# Mutating a nanobody against a heavy metal transport detoxification protein

The target is a heavy metal transport detoxification protein from Cyanobacteriota.

Target sequence: MAIQLKVPSIVCDGCADTITKAITELDSGAKVKVNVETKEVSTETSASESAVREAITAKGHTVE

Starting nanobody, numbered sequentially: QVQLQESGGGLVQAGGSLRLSCTYSGQISSIFAVGWFRQAPGKERETVATIYFFNGRTQYADAVKGRFTISRDNAKDTVYLEMNSLKPEDTAVYYCASDSWTSPYGEFDNWGQGTQVTVSS

Here is the predicted structure of the unmutated complex.
């Protein structure tokens, strides 16, 4: 499943690492790419979009 | 590891068209994006177009919007750059490169050898 989300709360590489870990904790086989400049999170995962959104918001980030 | 090979370069008159091919092989599932880049003598290498493998989205430099099209043929493991309405300022060595899922965003770490495109007036 290909998911792309806008996460406006991303400001640095540390945010990217936190989000990557949140998604890989949800799905250890997930592929995650974070564009800090555009605030976009791209992932290929077996998890649902709603589960990915919840994993990101649980870490304190805002998802559009 | 991913290997990339460009082909299709050559000499073409201004206003003409040319299609470049970038054949990729190896760990194809590791590819996040493939981009076309160009470098003219004495200039910095610049991004031309990018295609993202996971969702098929494309992006173009302003200088080529409306004239160039990037596309992918999964059956042939090939990314194309279709170049129309060519201008002398499009003259450059054109490179394809891949950005892997595991590298930092926008760090293209696998490169082809390049193919020369020359546009005469």
């Amino acid at each position: 499943m290909a998911i792309q989300l806008k996460v406006p709360s991303i400001v640095c590489d540390g945010c990217a690492d936190t989000i990557t870990k949140a998604i890989t904790e949800l799905d250890s086989g997930a592929k995650v790419k974070v564009n800090v400049e555009t605030k976009e999170v791209s992932t290929e995962t077996s998890a649902s979009e709603s589960a990915v959104r919840e994993a990101i918001t649980a870490k304190g980030h805002t998802v559009e | 590891q991913v290997q990339l090979q460009e082909s299709g370069g050559g000499l073409v008159q201004a206003g003409g068209s040319l299609r470049l091919s970038c054949t990729y092989s190896g760990q194809i599932s590791s590819i996040f994006a493939v981009g076309w880049f160009r470098q003219a003598p004495g200039k910095e290498r610049e991004t031309v177009a990018t295609i993202y493998f996971f969702n098929g989205r494309t992006q173009y430099a302003d200088a080529v919007k409306g004239r160039f099209t990037i596309s992918r043929d999964n059956a042939k493991d090939t990314v194309y750059l279709e170049m129309n309405s060519l201008k002398p300022e499009d003259t450059a060595v054109y490179y394809c490169a891949s950005d892997s899922w595991t590298s930092p965003y926008g760090e293209f770490d696998n490169w082809g050898q390049g193919t020369q495109v020359t546009v005469s007036s």

All structures and outcomes here are computed rather than measured, and may be mistaken.

## Step 1: F to Y at position 32, P to Y at 104, E to D at 107

This variant ranks level with the starting design, which remains the baseline. In CDR3, Y104 reaches the target's helix, which proline did not, and in CDR1, Y32 adds a hydrogen bond to target S42. Lost contacts with target K33 and N35 may offset these gains. Neither acid at 107 makes a lasting contact.

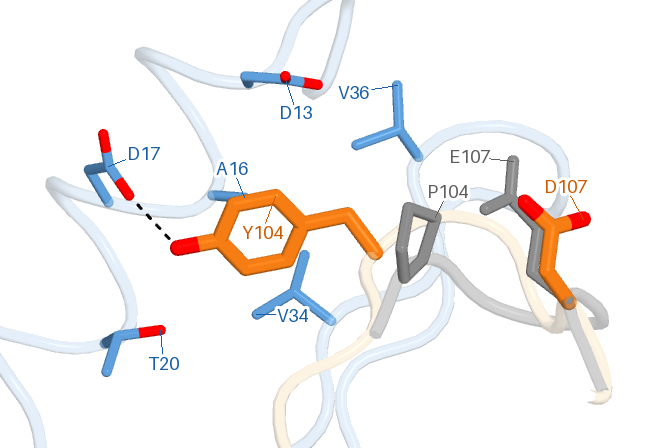
Mutations at 104 and 107 (overlaid old side chains gray, new orange) with target D13, D17 and V36 (blue). In every panel, a dashed line is a polar contact in that particular model; a bond that most other predictions lack is treated as absent in the text.

## Step 2: W to Y at position 101, P to Y at 104, Y to R at 105

These CDR3 mutations rank higher and become the baseline. Where proline only grazed target K33, Y104 lies against D13, A16 and D17, hydrogen-bonds to D17 and pairs backbones with V36. R105 replaces aromatic packing with a salt bridge to target D13, suiting this acidic patch. The smaller Y101 still covers target K31 to K33. No single mutation can take the credit.

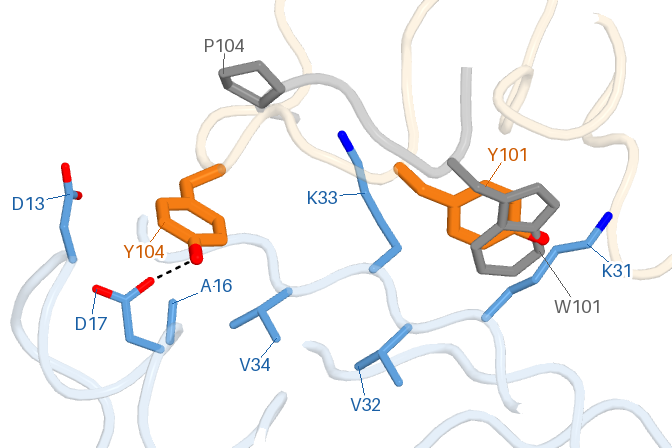
Y101 and Y104 with target D13, D17 and K31 to K33.

## Step 3: F to M at position 32, F to G at 54, Y to N at 101

The predicted effect is strongly negative, and no reliable pose emerges. Three rings that rested on the target's strands disappear together, including F54 in CDR2, which covered target A2, Q4, S42 and E44. Too little packing surface probably remains.

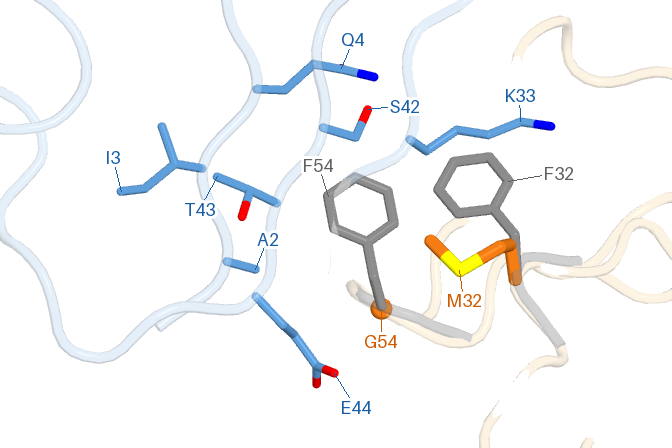
G54 and M32 overlaid on the baseline pose, with target Q4, K33 and S42.

## Step 4: S to H at position 29, Y to Q at 104

The pair ranks far lower and cannot be placed with confidence. S29 in CDR1 had a backbone hydrogen bond to target K31, and Y104 covered the helix. Flexible glutamine may replace that ring poorly, though histidine could also contribute.

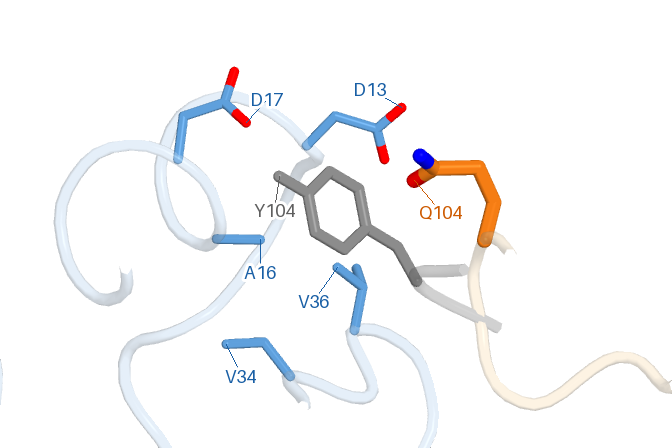
Q104 overlaid on the baseline pose, with target D13, A16 and D17.

## Step 5: S to G at position 100, S to A at 103, Y to K at 104

A weaker binder is expected. Positions 100 and 103 keep their backbone hydrogen bonds to target K33, but K104 loses the helix and target V36. A positive charge near the helix's acids apparently cannot stand in for the ring.

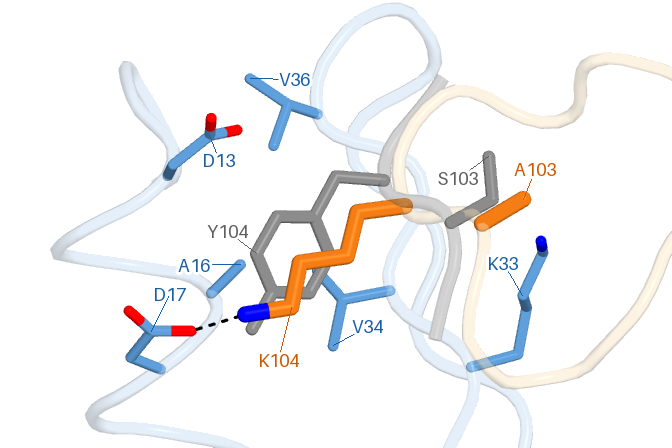
K104 and A103 with target D13, D17 and K33.

## Step 6: S to D at position 29, D to N at 99

This design ranks better, and both mutations carry forward. D29 replaces a backbone hydrogen bond to target K31 with packing and a salt bridge. In CDR3, N99 trades a salt bridge with target K33 for a hydrogen bond, while R105 gains a backbone bond to that lysine. In effect, the binder's negative charge moves from one target lysine to another.

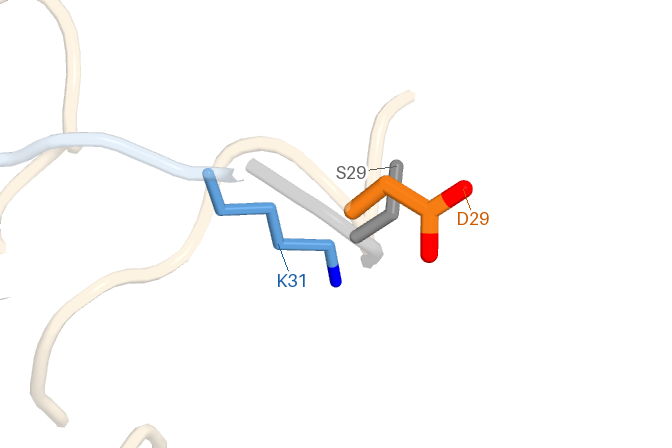
S to D at position 29, with target K31.

## Step 7: Y to W at position 101

Restoring tryptophan ranks much worse. The larger ring adds target T43 and E44 to its contacts, but the binder loses D29's salt bridge, R105's backbone bond and Y104's packing against target D17. The extra bulk may shift the interface at its neighbors' expense.

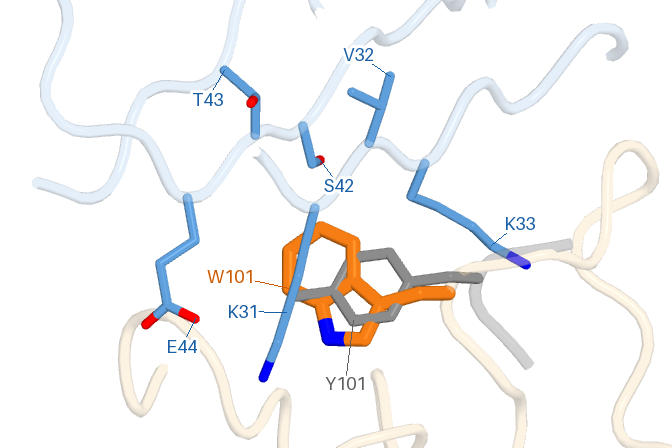
W101 with target K31 to K33 and S42 to E44.

## Step 8: D to A at position 29

Alanine is expected to give a much weaker binder. It only brushes target K31 and cannot form the salt bridge, and R105's backbone bond also disappears. This single mutation suggests that the acid itself matters.

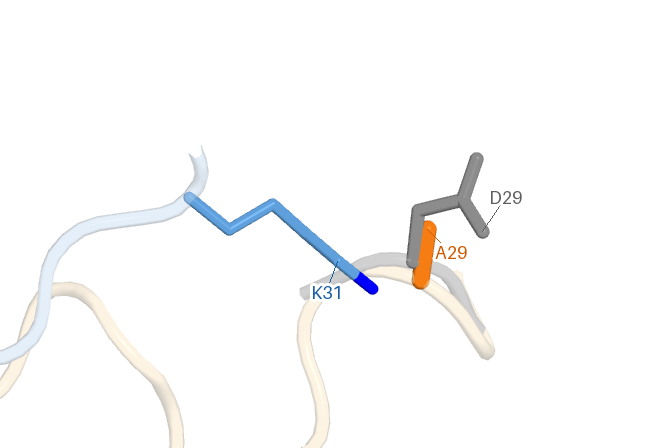
D to A at position 29, with target K31.

## Step 9: D to S at position 29, Y to D at 104

The variant ranks far lower, with no dependable pose. It removes the charged partner of target K31 and puts an acid where tyrosine faced target D13 and D17, plausibly causing repulsion.

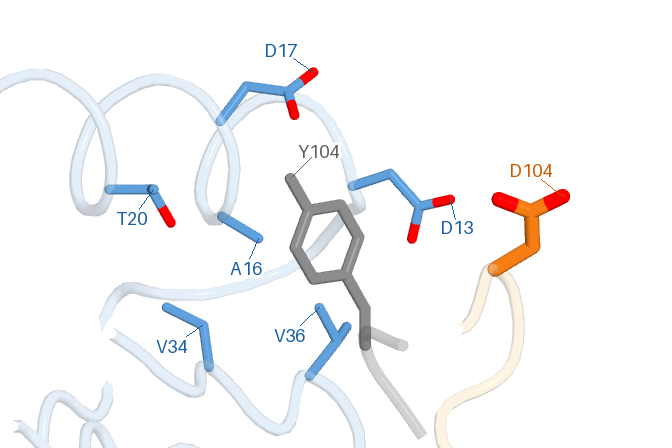
D104 overlaid on the baseline pose, with target D13 and D17.

## Step 10: D to S at position 29, F to N at 54, G to S at 106

Here the predicted effect is negative. S29 loses the salt bridge to target K31, and N54 only skims the strands that phenylalanine covered. S106 in CDR3 adds hydrogen bonds to target N35 and E37, but the losses seem to outweigh them.

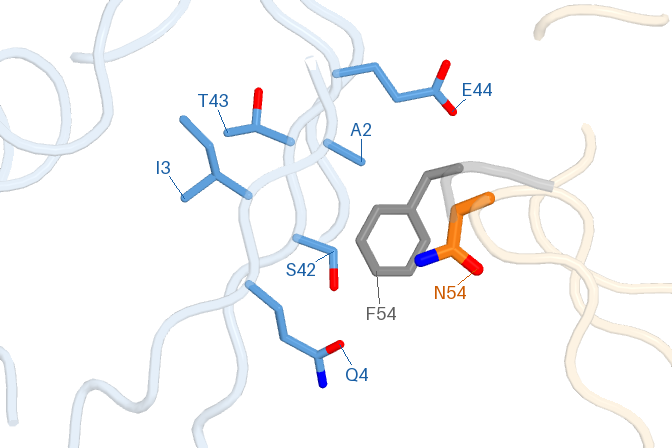
N54 with target A2, Q4, S42 and E44.

## Step 11: Y to F at position 101, R to Y at 105

Together these rank far worse. F101 touches the same residues as tyrosine did, while Y105 offers target D13 a hydrogen bond in place of a salt bridge. Lost charge is a likely cause, although the missing hydroxyl at 101 may matter too.

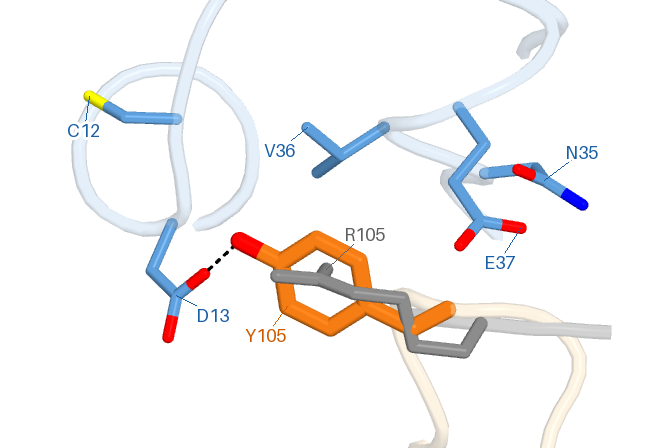
Y105 with target D13, V36 and E37.

## Step 12: G to S at position 106

Alone, this mutation ranks higher and joins the baseline. Glycine hardly met target N35 and E37, whereas the small, polar serine hydrogen-bonds to both and adds a backbone bond to E37. Its companions in step 10 probably masked this benefit.

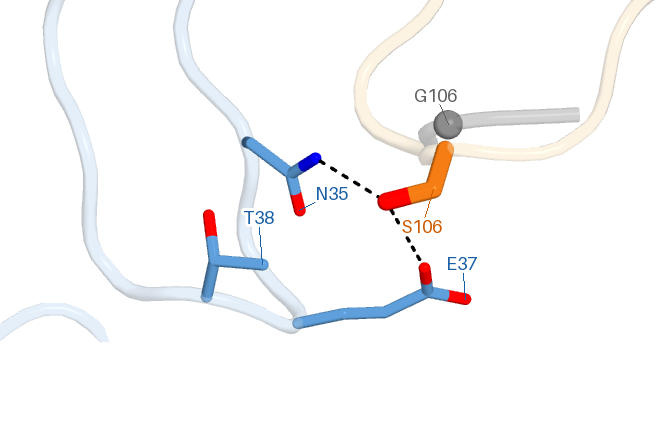
S106 with target N35, E37 and T38.

## Step 13: F to E at position 54, Y to F at 104

The predicted effect is sharply negative, and the pose is uncertain. E54 puts an acid where a ring lay against target E44, and F104 lacks the hydroxyl for bonding to target D17. Either could be responsible.

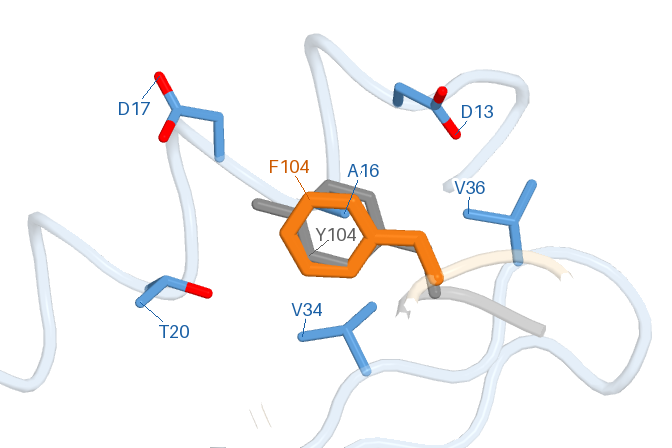
F104 overlaid on the baseline pose, with target A16, D17 and V36.

## Step 14: F to Y at position 54, R to I at 57, N to H at 99

This combination ranks much lower. Y54 gains a hydrogen bond to target S42 but leaves Q4 and E44, and I57 in CDR2 gives up only a marginal contact. The bulkier H99 still bonds to target K33, while R105 no longer does. These modest shifts do not clearly explain so large a drop.

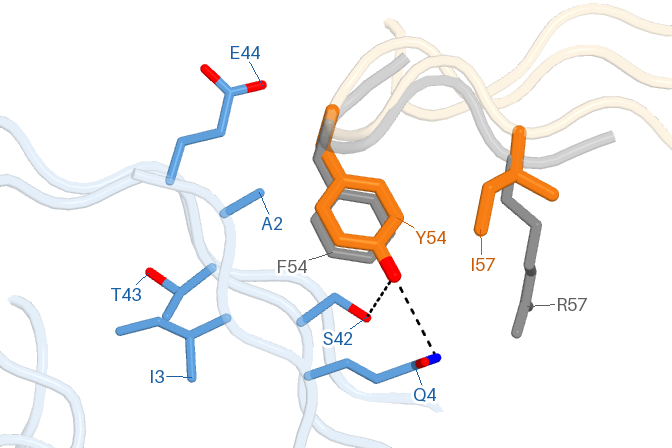
Y54 and I57 with target A2, Q4 and S42.

## Step 15: Y to F at position 101, R to Y at 105

Repeated with S106 present, the pair ranks lower than the baseline. Y105 keeps the backbone bond to target K33 and the packing against E37, but again lacks the salt bridge to D13, consistent with charge mattering here.

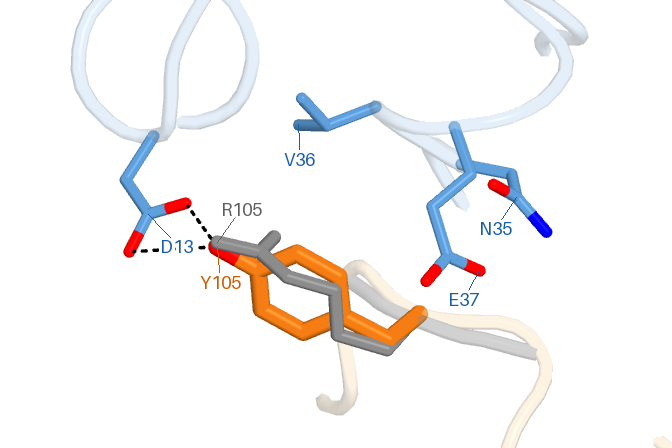
Y105 with target D13, N35 and E37.

## Step 16: F to H at position 32, Y to H at 104

A far weaker binder is predicted. H32 loses target S42, and H104 loses target D17 and V34 despite a new hydrogen bond to D13. The smaller, more polar rings seem to fill both sites less well.

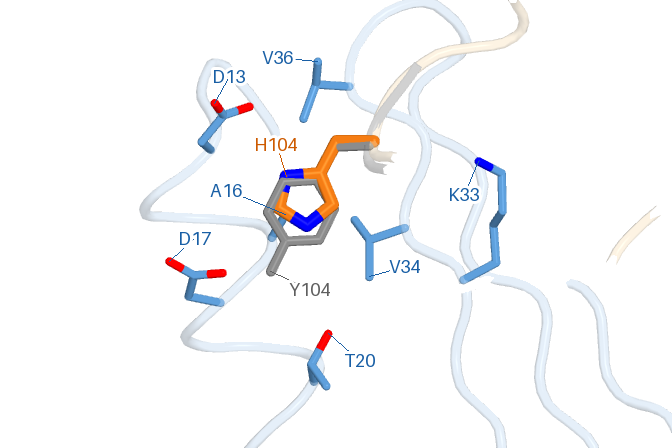
H104 with target D13, A16, D17 and V36.

## Step 17: Y to L at position 101

Leucine ranks far worse and yields no trustworthy pose. Tyrosine lay along target K31 to K33, so hydrophobicity alone appears insufficient. A flat ring may suit the lysines' long carbon chains better than a branched side chain does.

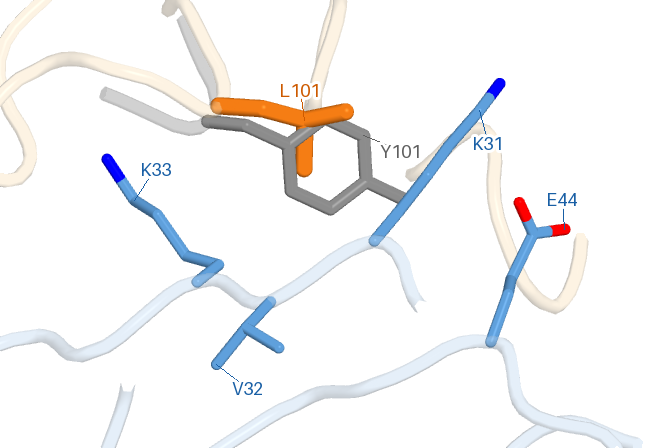
L101 overlaid on the baseline pose, with target K31 to K33.

## Step 18: F to Y at position 32, Y to R at 101, Y to L at 104

The design ranks far below the baseline, without a convincing pose. Both CDR3 tyrosines lose their rings, and R101 may be repelled by target K31 and K33.

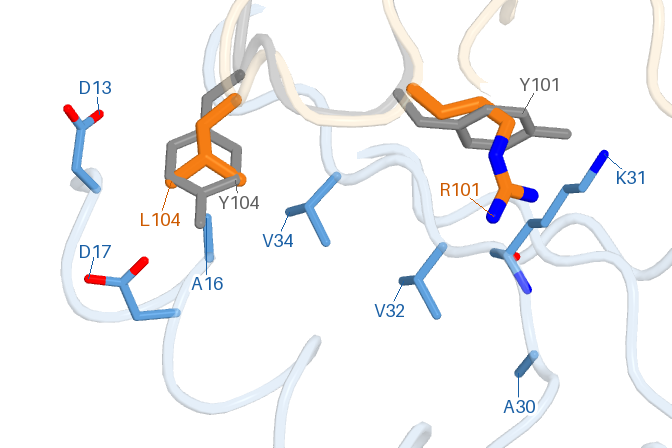
L104 and R101 overlaid on the baseline pose, with target D13, D17 and K31.

## Step 19: F to Y at position 32, Y to W at 104, S to D at 106

These mutations have a large negative predicted effect. Y32 adds a hydrogen bond to target S42, but W104 loses the one to target D17. D106 gives up serine's bonds to target E37 and brings a like charge close to it, which is probably costly.

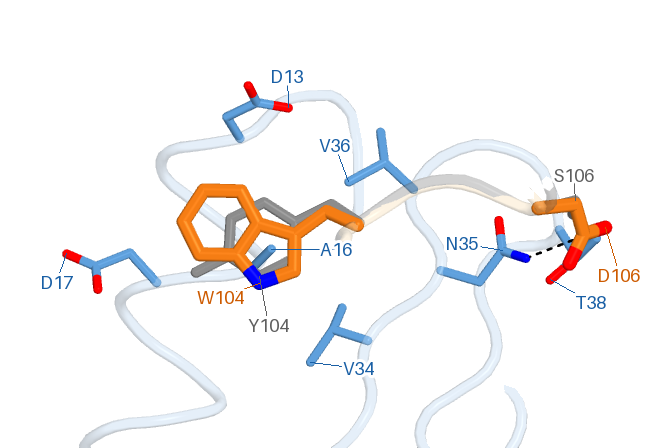
W104 and D106 with target D17, N35 and V36.

## What the target wants from a binder

The best design is the baseline from step 12, which ranks far higher than the start and has a confidently predicted interface. Its new residues are D29, N99, Y101, Y104, R105 and S106.

Final sequence: QVQLQESGGGLVQAGGSLRLSCTYSGQIDSIFAVGWFRQAPGKERETVATIYFFNGRTQYADAVKGRFTISRDNAKDTVYLEMNSLKPEDTAVYYCASNSYTSYRSEFDNWGQGTQVTVSS

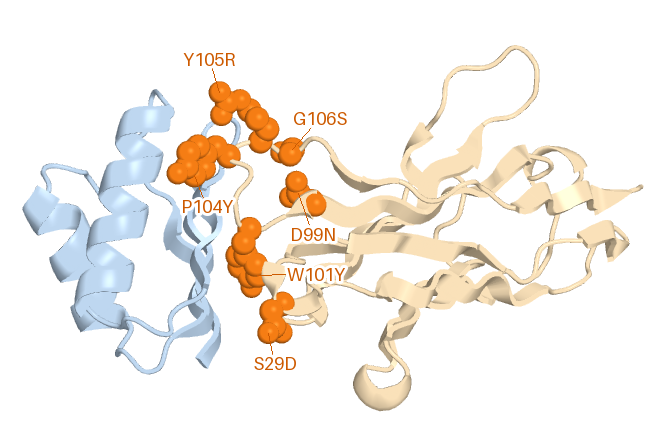
The final complex, with the target pale blue, the binder pale orange and mutated side chains as orange spheres.

The predictions favor an interface carried mainly by CDR3, with one tyrosine at 101 along target K31 to K33 and another at 104 against the helix, bonding to target D17. Binder F32 and F54 add rings over the strands, though neither is tested alone.

Around these rings, the predictions favor matching charges and small polar groups: an acid at 29 for target K31, arginine at 105 for target D13, and serine at 106 for target N35 and E37. Binder N99, together with backbone bonds at 100, 103 and 105, holds target K33.

They disfavor tryptophan or leucine at 101 and losing the acid at 29. Combined mutations also argue against replacing Y104 or placing acids at 54, 104 or 106, near the target's own. Extra contacts appear to help only when the existing ones survive.